Side-chain changes in a nanobody against an NTF2 family protein

The target is a nuclear transport factor 2 (NTF2) family protein from Nocardioides ochotonae, possibly a single domain of it. The site spans helices, strands and loops, and mixes hydrophobic, polar and charged residues.

Target sequence: MAVTPERIRAVVEQYVELIGRGDADEIAGLYADGASLEDPVGREPLTGREQIRKFYANLAGADISTRLFEVRICGNEAVFHFEVATRAGDASYTVAPIDLMSFDEQGRITSMRAFWSQTDMKVS

Starting nanobody sequence: QVQLQESGGGLVQAGGSLRLSCAVSGITADDAETYWYRQAPGKQRELVAIILFFDITGYADSAKGRFTISRDNTKNTVYLQMDNLKPEDTAVYYCNAFRGRVQYWGQGTQVTVSS

The two are predicted to dock like this:
């Protein structure tokens, strides 16, 4: 059975919310077991749930807020734009990447590519 | 025990360059987010540059295009390369590491830019 657009939208919304909570295990749990993560695009991709969990574990201890701006869904793919505002100790920084995700039939993320660069980060 | 030691500050003419070092001990430098702050006399401390996990970097507007943060894991050291220095860059520069909800601060290094 093909994954539905409604299911994909739900996963995108859950992803954005979980980023704001900073729970690496729950975020990694959205991914399929062999999934890839390229963040930002141009960096060597991380593969497999353990590497992906470790990437998100770096959110621990920070105050994170998120806001989803826009989602587009075609077939088994979604493109979405959202904002991540992070406070880590006395540091504040914000990036609003545009992400491309692909999904399997169970609605798990098989590929994530985050489009942003250093010039998109606001540091304060 | 985590310790940060800044070095490389000093007196430099406007237009010149300095490279600050933040030597990290007690953790590996790639296992924390590292920040360079500065504080000019009578001003609030401000964030200048960040280097996150996986060498993701960011800069305050005042530093963009002139400053470069980097990390050398073989020396367990984070650097701030400062080019085209201006008198308004005069400040005490501090490195800060953030790991597991805990901040670690160095004692600071003075940078003075003469016109």
């Amino acid at each position: 059975m093909a994954v539905t657009p409604e299911r994909i939208r739900a996963v995108v919304e859950q992803y954005v919310e979980l980023i704001g909570r900073g729970d690496a295990d729950e975020i990694a749990g959205l991914y399929a077991d062999g999934a890839s993560l390229e963040d930002p695009v141009g960096r060597e991709p991380l593969t497999g749930r353990e590497q992906i969990r470790k990437f998100y574990a770096n959110l621990a201890g920070a105050d994170i807020s998120t806001r989803l701006f826009e989602v587009r869904i075609c077939g088994n793919e979604a493109v979405f734009h959202f904002e991540v505002a992070t406070r880590a100790g006395d540091a504040s920084y914000t990036v609003a990447p545009i992400d491309l995700m692909s999904f399997d039939e169970q609605g798990r993320i098989t590929s994530m590519r985050a489009f942003w660069s250093q010039t998109d980060m606001k540091v304060s | 025990q985590v310790q940060l030691q800044e070095s490389g500050g000093g007196l430099v003419q406007a237009g010149g360059s300095l490279r600050l070092s933040c030597a990290v001990s007690g953790i590996t430098a790639d296992d924390a987010e590292t920040y360079w702050y500065r504080q000019a006399p009578g001003k609030q401390r401000e964030l200048v540059a960040i280097i996150l996990f996986f060498d993701i970097t960011g800069y305050a507007d005042s530093a963009k295009g002139r400053f470069t943060i980097s990390r050398d894991n073989t020396k367990n050291t984070v650097y701030l390369q400062m080019d085209n220095l201006k008198p308004e860059d005069t400040a005490v520069y501090y490195c800060n590491a953030f790991r597991g909800r805990v901040q670690y601060w160095g004692q600071g290094t003075q940078v003075t830019v003469s016109s």

Numbering runs sequentially along each chain and follows no antibody scheme. All structures and outcomes here are computed, and none is confirmed by experiment. Each variant is made from the baseline, the best design so far, and compared with it. At the start, the binder's CDR1 meets target A91 and Y93, CDR2 reaches from target R43 and F55 to M121 and V123, and CDR3 lies against target G61 and A88 to D90.

F53P/F98W in the binder: a predicted impairment of binding. P53 still touches target N58, but W98 loses target G61 while keeping A88 and G89, and binder Q103 leaves target G89. The larger indole may fit poorly, although the proline could also contribute. Neither change is kept.

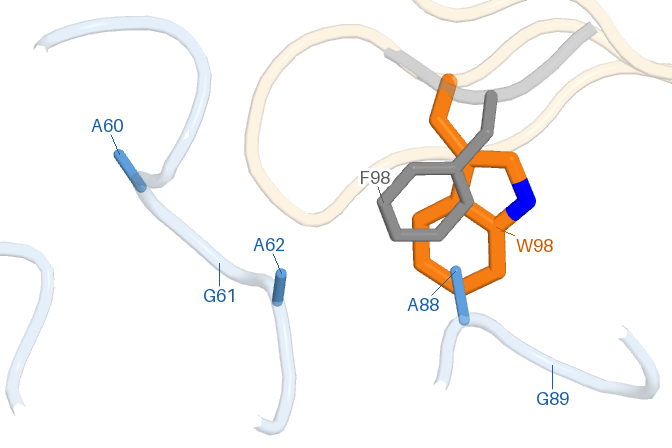
F98W beside target G61, A88 and G89, with the old side chain gray, the new one orange and target residues blue. Each close-up shows one of several predicted models, with close polar atoms joined by dashes; the discussion ignores those that don't recur across predictions.

Given E33F/Y35I, the binder is expected to bind about as well as before. F33 trades a hydrogen bond to target Y93 for packing against Y93 and A88, while I35 rests on target A91 as the tyrosine did. The new nonpolar contact may offset the lost bond. The baseline stands.

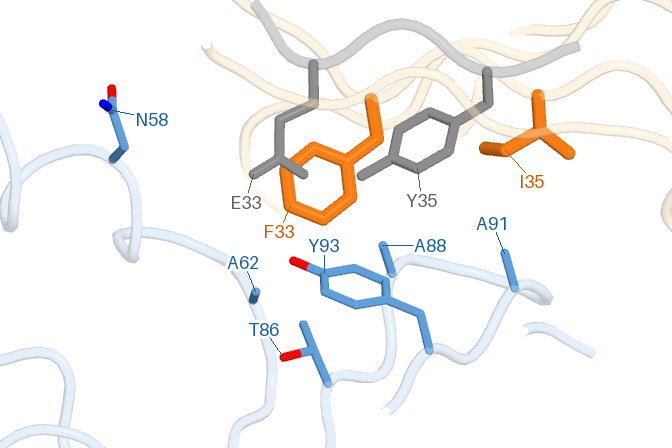
E33F/Y35I near target A88, A91 and Y93.

Predicted affinity following I50T/Y59F falls far below the baseline. Binder I50 sits against target Y93, M121 and V123, whereas Y59 only grazes target Q118 and V123. The variant cannot be placed reliably on the target. A small polar threonine in that hydrophobic patch is the likelier cause, but the changes are not separated. Both are dropped.

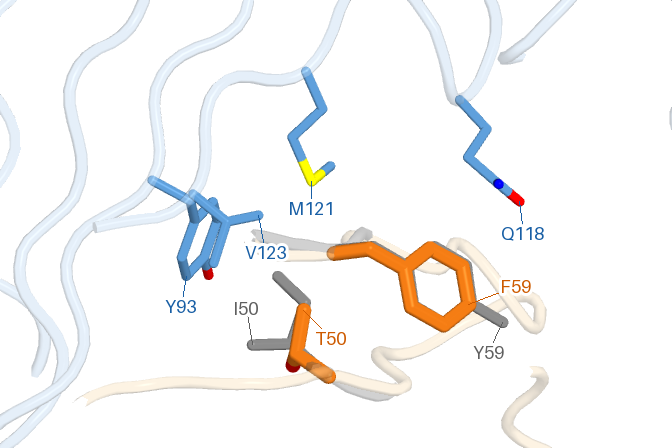
I50T/Y59F laid onto the baseline pose, with target Y93, Q118, M121 and V123.

The binder is altered by T28K/F98Y, and its modelled grip tightens. Binder position 28 makes no lasting contact before or after. Y98 keeps the ring against target G61, A88 and G89 and adds a hydrogen bond to the G61 backbone. Binder R101 also gains a hydrogen bond to the target A62 backbone and a salt bridge with D63, which suggests that the hydroxyl helps seat CDR3. Both changes enter the baseline.

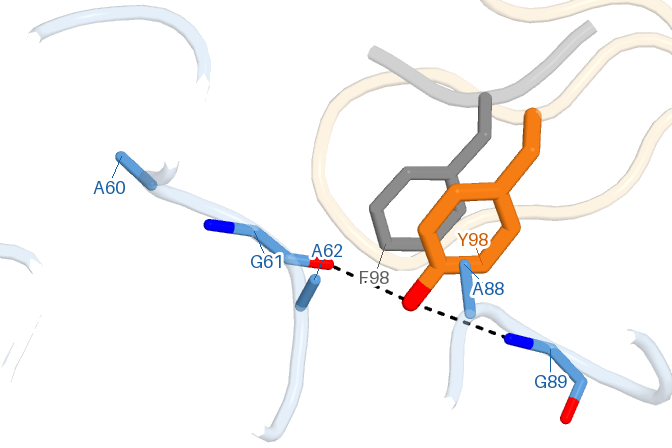
F98Y with target G61, A62, A88 and G89.

For R101I, the expected consequence is much worse binding. The arginine lies on target G61, bonds to the A62 backbone and pairs with D63. Isoleucine offers neither a charge nor a side-chain hydrogen bond donor, and no dependable bound arrangement emerges. This polar edge of the site appears to need what arginine supplies, and R101 stays.

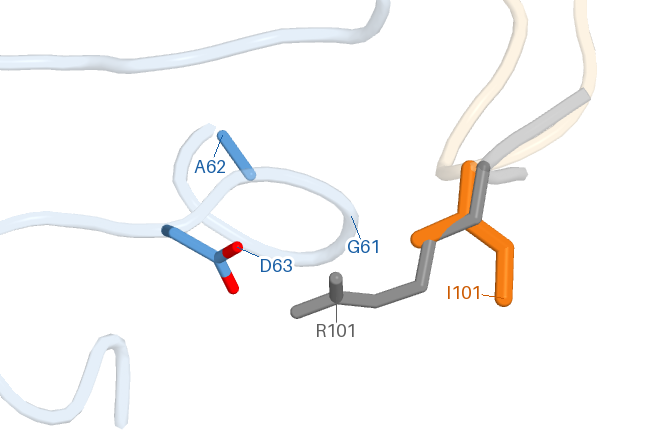
R101I laid onto the baseline pose, with target G61, A62 and D63.

The F53R variant is predicted to bind about as strongly as the baseline. R53 keeps the contact with target N58 and adds a hydrogen bond to it, but that bond may do little more than replace one with water. The change is not carried forward.

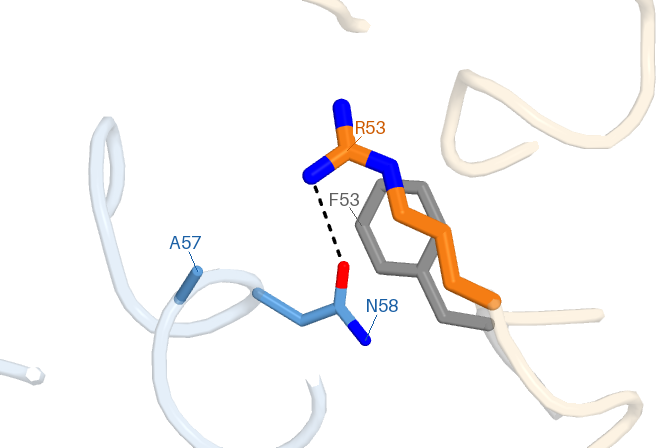
F53R beside target A57 and N58.

F54M/Y98L: a predicted weakening of binding. M54 retains its backbone hydrogen bond to target R43 but loses the packing against R43 and F55. L98 keeps target A88 and G89 but no longer reaches G61, and binder R101 loses its links to target A62 and D63. Either missing ring could account for the decline, and the baseline keeps F54 and Y98.

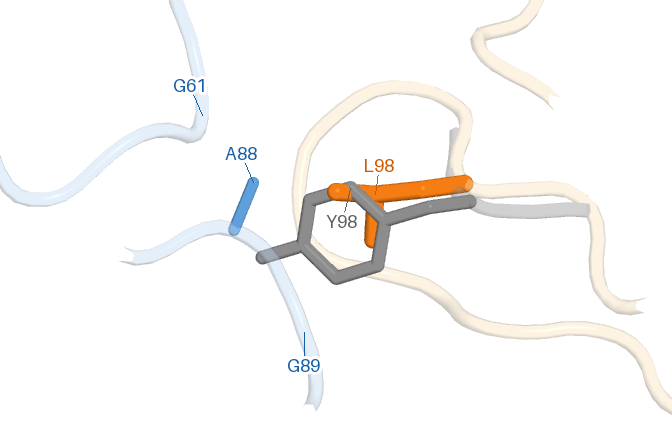
Y98L with target G61, A88 and G89.

If the binder is given Y35M/Y98S, it is expected to bind far worse. M35 only brushes target A88 and A91, where the tyrosine packed against A91. S98 loses target G61 and hardly reaches A88 and G89, so a hydroxyl on a short side chain seems a poor substitute for tyrosine. The share of each change is unknown, and both are discarded.

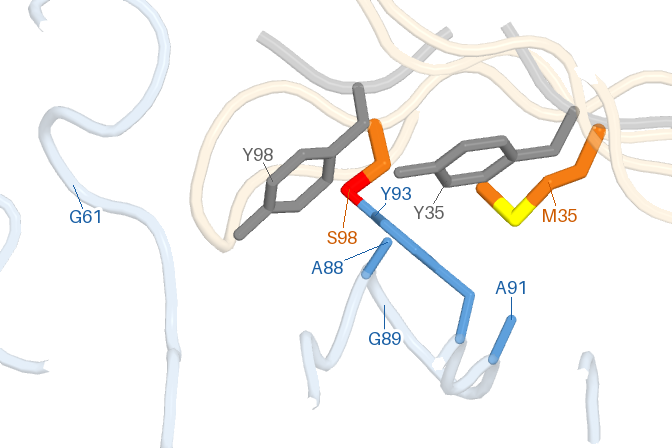
Y35M/Y98S among target G61, A88, G89 and A91.

Computed affinity after F54Y/Y98F is roughly maintained. Y54 keeps the contacts with target R43 and F55 and extends to L46. F98 preserves the ring packing but gives up the hydrogen bond to target G61, and binder R101 loses its bond to target A62. A gain at one position may cancel a loss at the other. The baseline is unchanged.

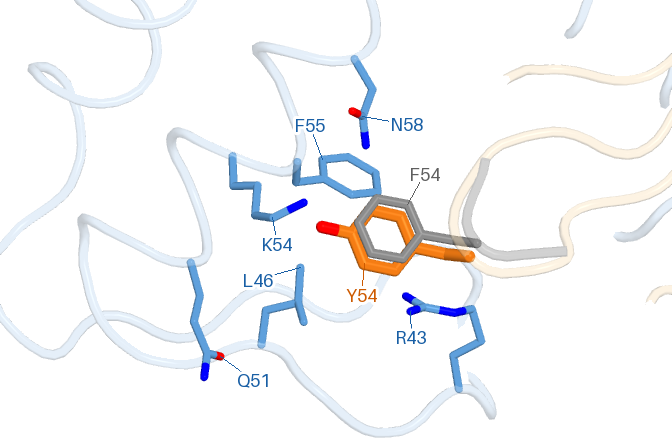
F54Y near target R43, L46 and F55.

With L52M/Y98I, the binder's predicted grip loosens greatly. M52 stays on target Y93 and adds M121, but I98 holds only target A88, losing G61 and G89. Elsewhere, binder Y35 shifts from target A91 to A88, and binder I50 loses target V123. The branched isoleucine may unsettle the fit, though the methionine cannot be ruled out. Neither is kept.

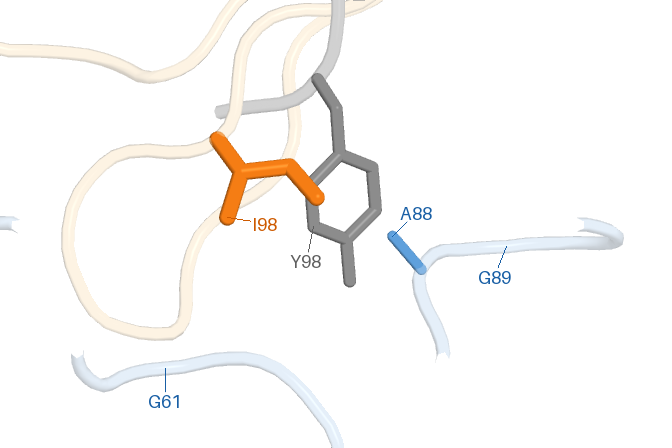
Y98I with target G61, A88 and G89.

In the case of F53N/Y59L, binding is expected to hold about level. N53 touches target N58 and hydrogen bonds to it, as arginine did. Binder Y59 rests on target Q118 in this baseline, while L59 merely skims Q118, M121 and V123. Neither ring seems essential, but the variant is not adopted.

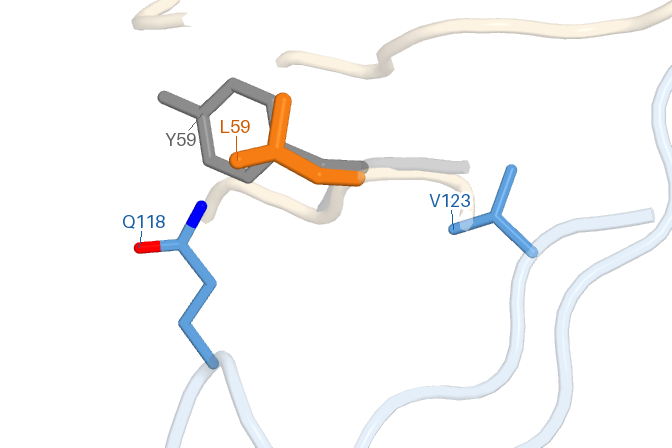
Y59L beside target Q118 and V123.

The Y98W variant is modelled as binding more weakly than the baseline. W98 retains target A88 and G89 but loses both the packing and the hydrogen bond at G61. Binder R101 picks up a bond to that glycine's backbone but loses its salt bridge with target D63. Aromatic character alone is apparently not enough, and ring shape probably matters. Y98 stays.

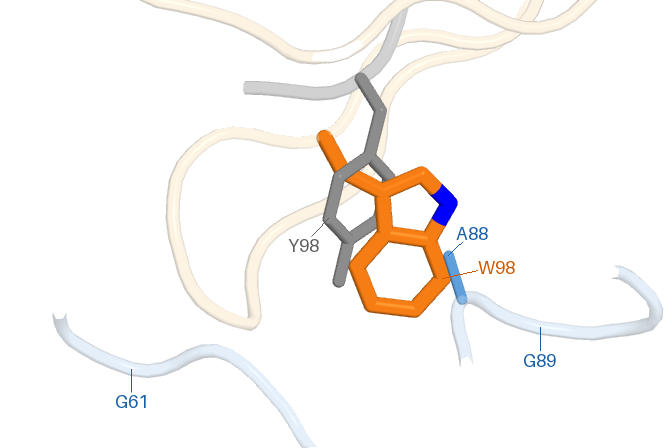
Y98W with target G61, A88 and G89.

F54Y on its own: a predicted improvement in binding. The contacts do not explain it, since Y54 here touches only target F55 and loses the phenylalanine's contacts with R43. Because the same change brings no gain when paired with Y98F, the comparison also supports a contribution from the binder's Y98 hydroxyl. F54Y joins the baseline.

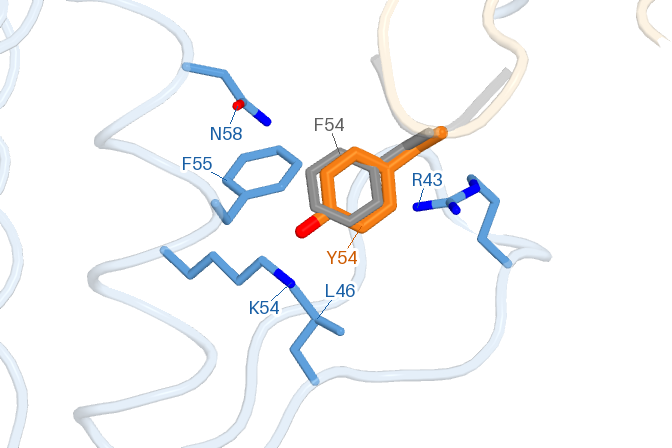
F54Y with target R43, L46, F55 and N58.

Given F53P/R101G, the binder is predicted to bind worse. P53 still meets target N58, but G101 scarcely touches target G61 and loses the links to A62 and D63. Binder Y98 also loses a hydrogen bond it now makes to the target G89 backbone. Removing the arginine is a plausible cause in light of R101I, although proline is never tested alone. Both changes are dropped.

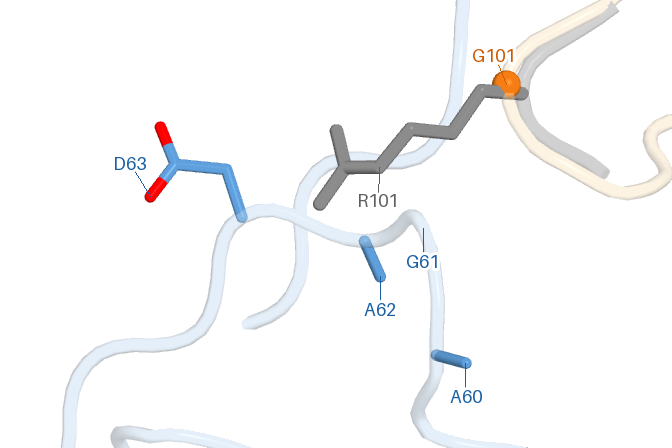
R101G beside target G61, A62 and D63.

Predicted affinity following I50L/T57I increases over the baseline. L50 covers the same target Y93, M121 and V123, while I57 gives up a hydrogen bond to target Q118 and only grazes Q118 and M121. Binder Y35 gains contact with target Y93, and binder R101 bonds to the target A60 backbone, though binder Q103 loses a bond to target D90. Leucine may let the surfaces settle together better, but neither change can be credited alone. Both are kept.

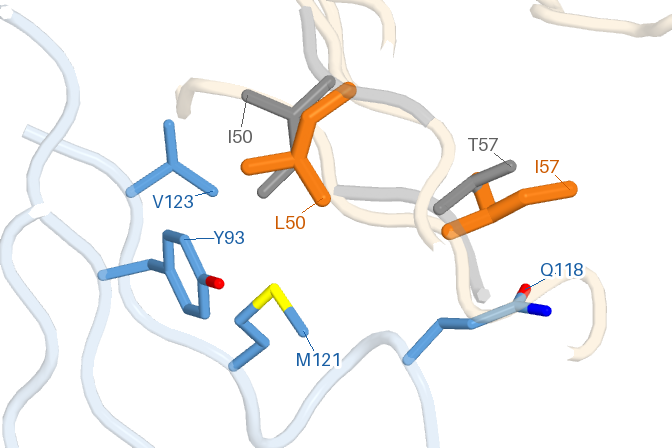
I50L/T57I with target Y93, Q118, M121 and V123.

The binder is altered by Y98M/R101Y, and its expected grip is much looser. In the baseline, Y98 bonds to the backbone of target G61 and G89, and R101 engages target A60, A62 and D63. The variant has no reliable placement on the target, plausibly because methionine lacks the ring and hydroxyl and tyrosine lacks the charge. It is set aside.

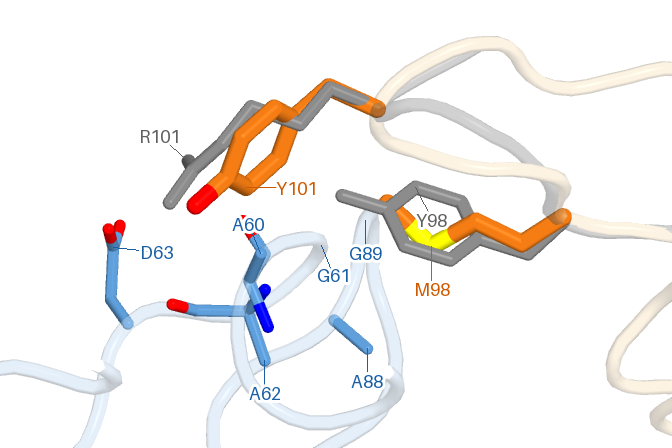
Y98M/R101Y laid onto the baseline pose, with target A60 to D63, A88 and G89.

The best design carries T28K/I50L/F54Y/T57I/F98Y and is predicted to bind far better than the start, with a confidently modelled interface.

Final sequence: QVQLQESGGGLVQAGGSLRLSCAVSGIKADDAETYWYRQAPGKQRELVALILFYDIIGYADSAKGRFTISRDNTKNTVYLQMDNLKPEDTAVYYCNAYRGRVQYWGQGTQVTVSS

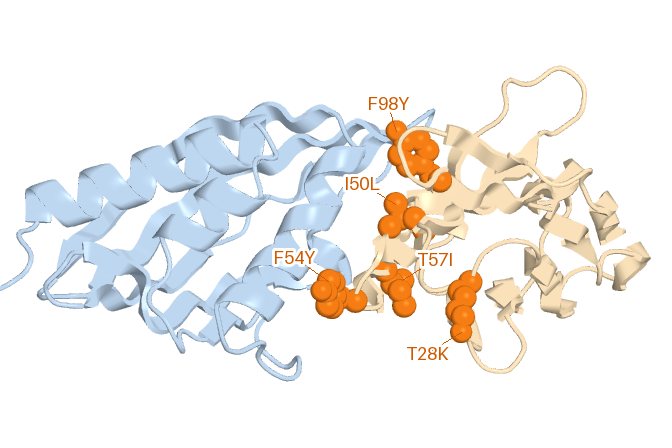
The whole final complex, with the target pale blue, the binder pale orange and side chains that differ from the start as orange spheres.

The predictions favor a CDR3 that satisfies the target's exposed backbone. Tyrosine suits binder position 98, with its ring against target G61, A88 and G89 and hydrogen bonds to the glycines. Arginine suits binder position 101, reaching the backbone of target A60 and A62 and the charge of D63.

In CDR2 they favor an aliphatic residue at 50 against target Y93, M121 and V123, best seen as leucine alongside binder I57, and tyrosine at 54, which in the final model meets target R43, L46 and F55. Binder Y35, L47, L52 and I56 supply further packing, and framework Y37 and R45 engage target D90. Binder position 53 accepts arginine or asparagine without benefit. The changes to avoid are tryptophan at 98 and loss of arginine at 101 and, on the evidence of paired changes only, nonaromatic residues at 54 or 98, proline at 53 and a small polar residue at 50.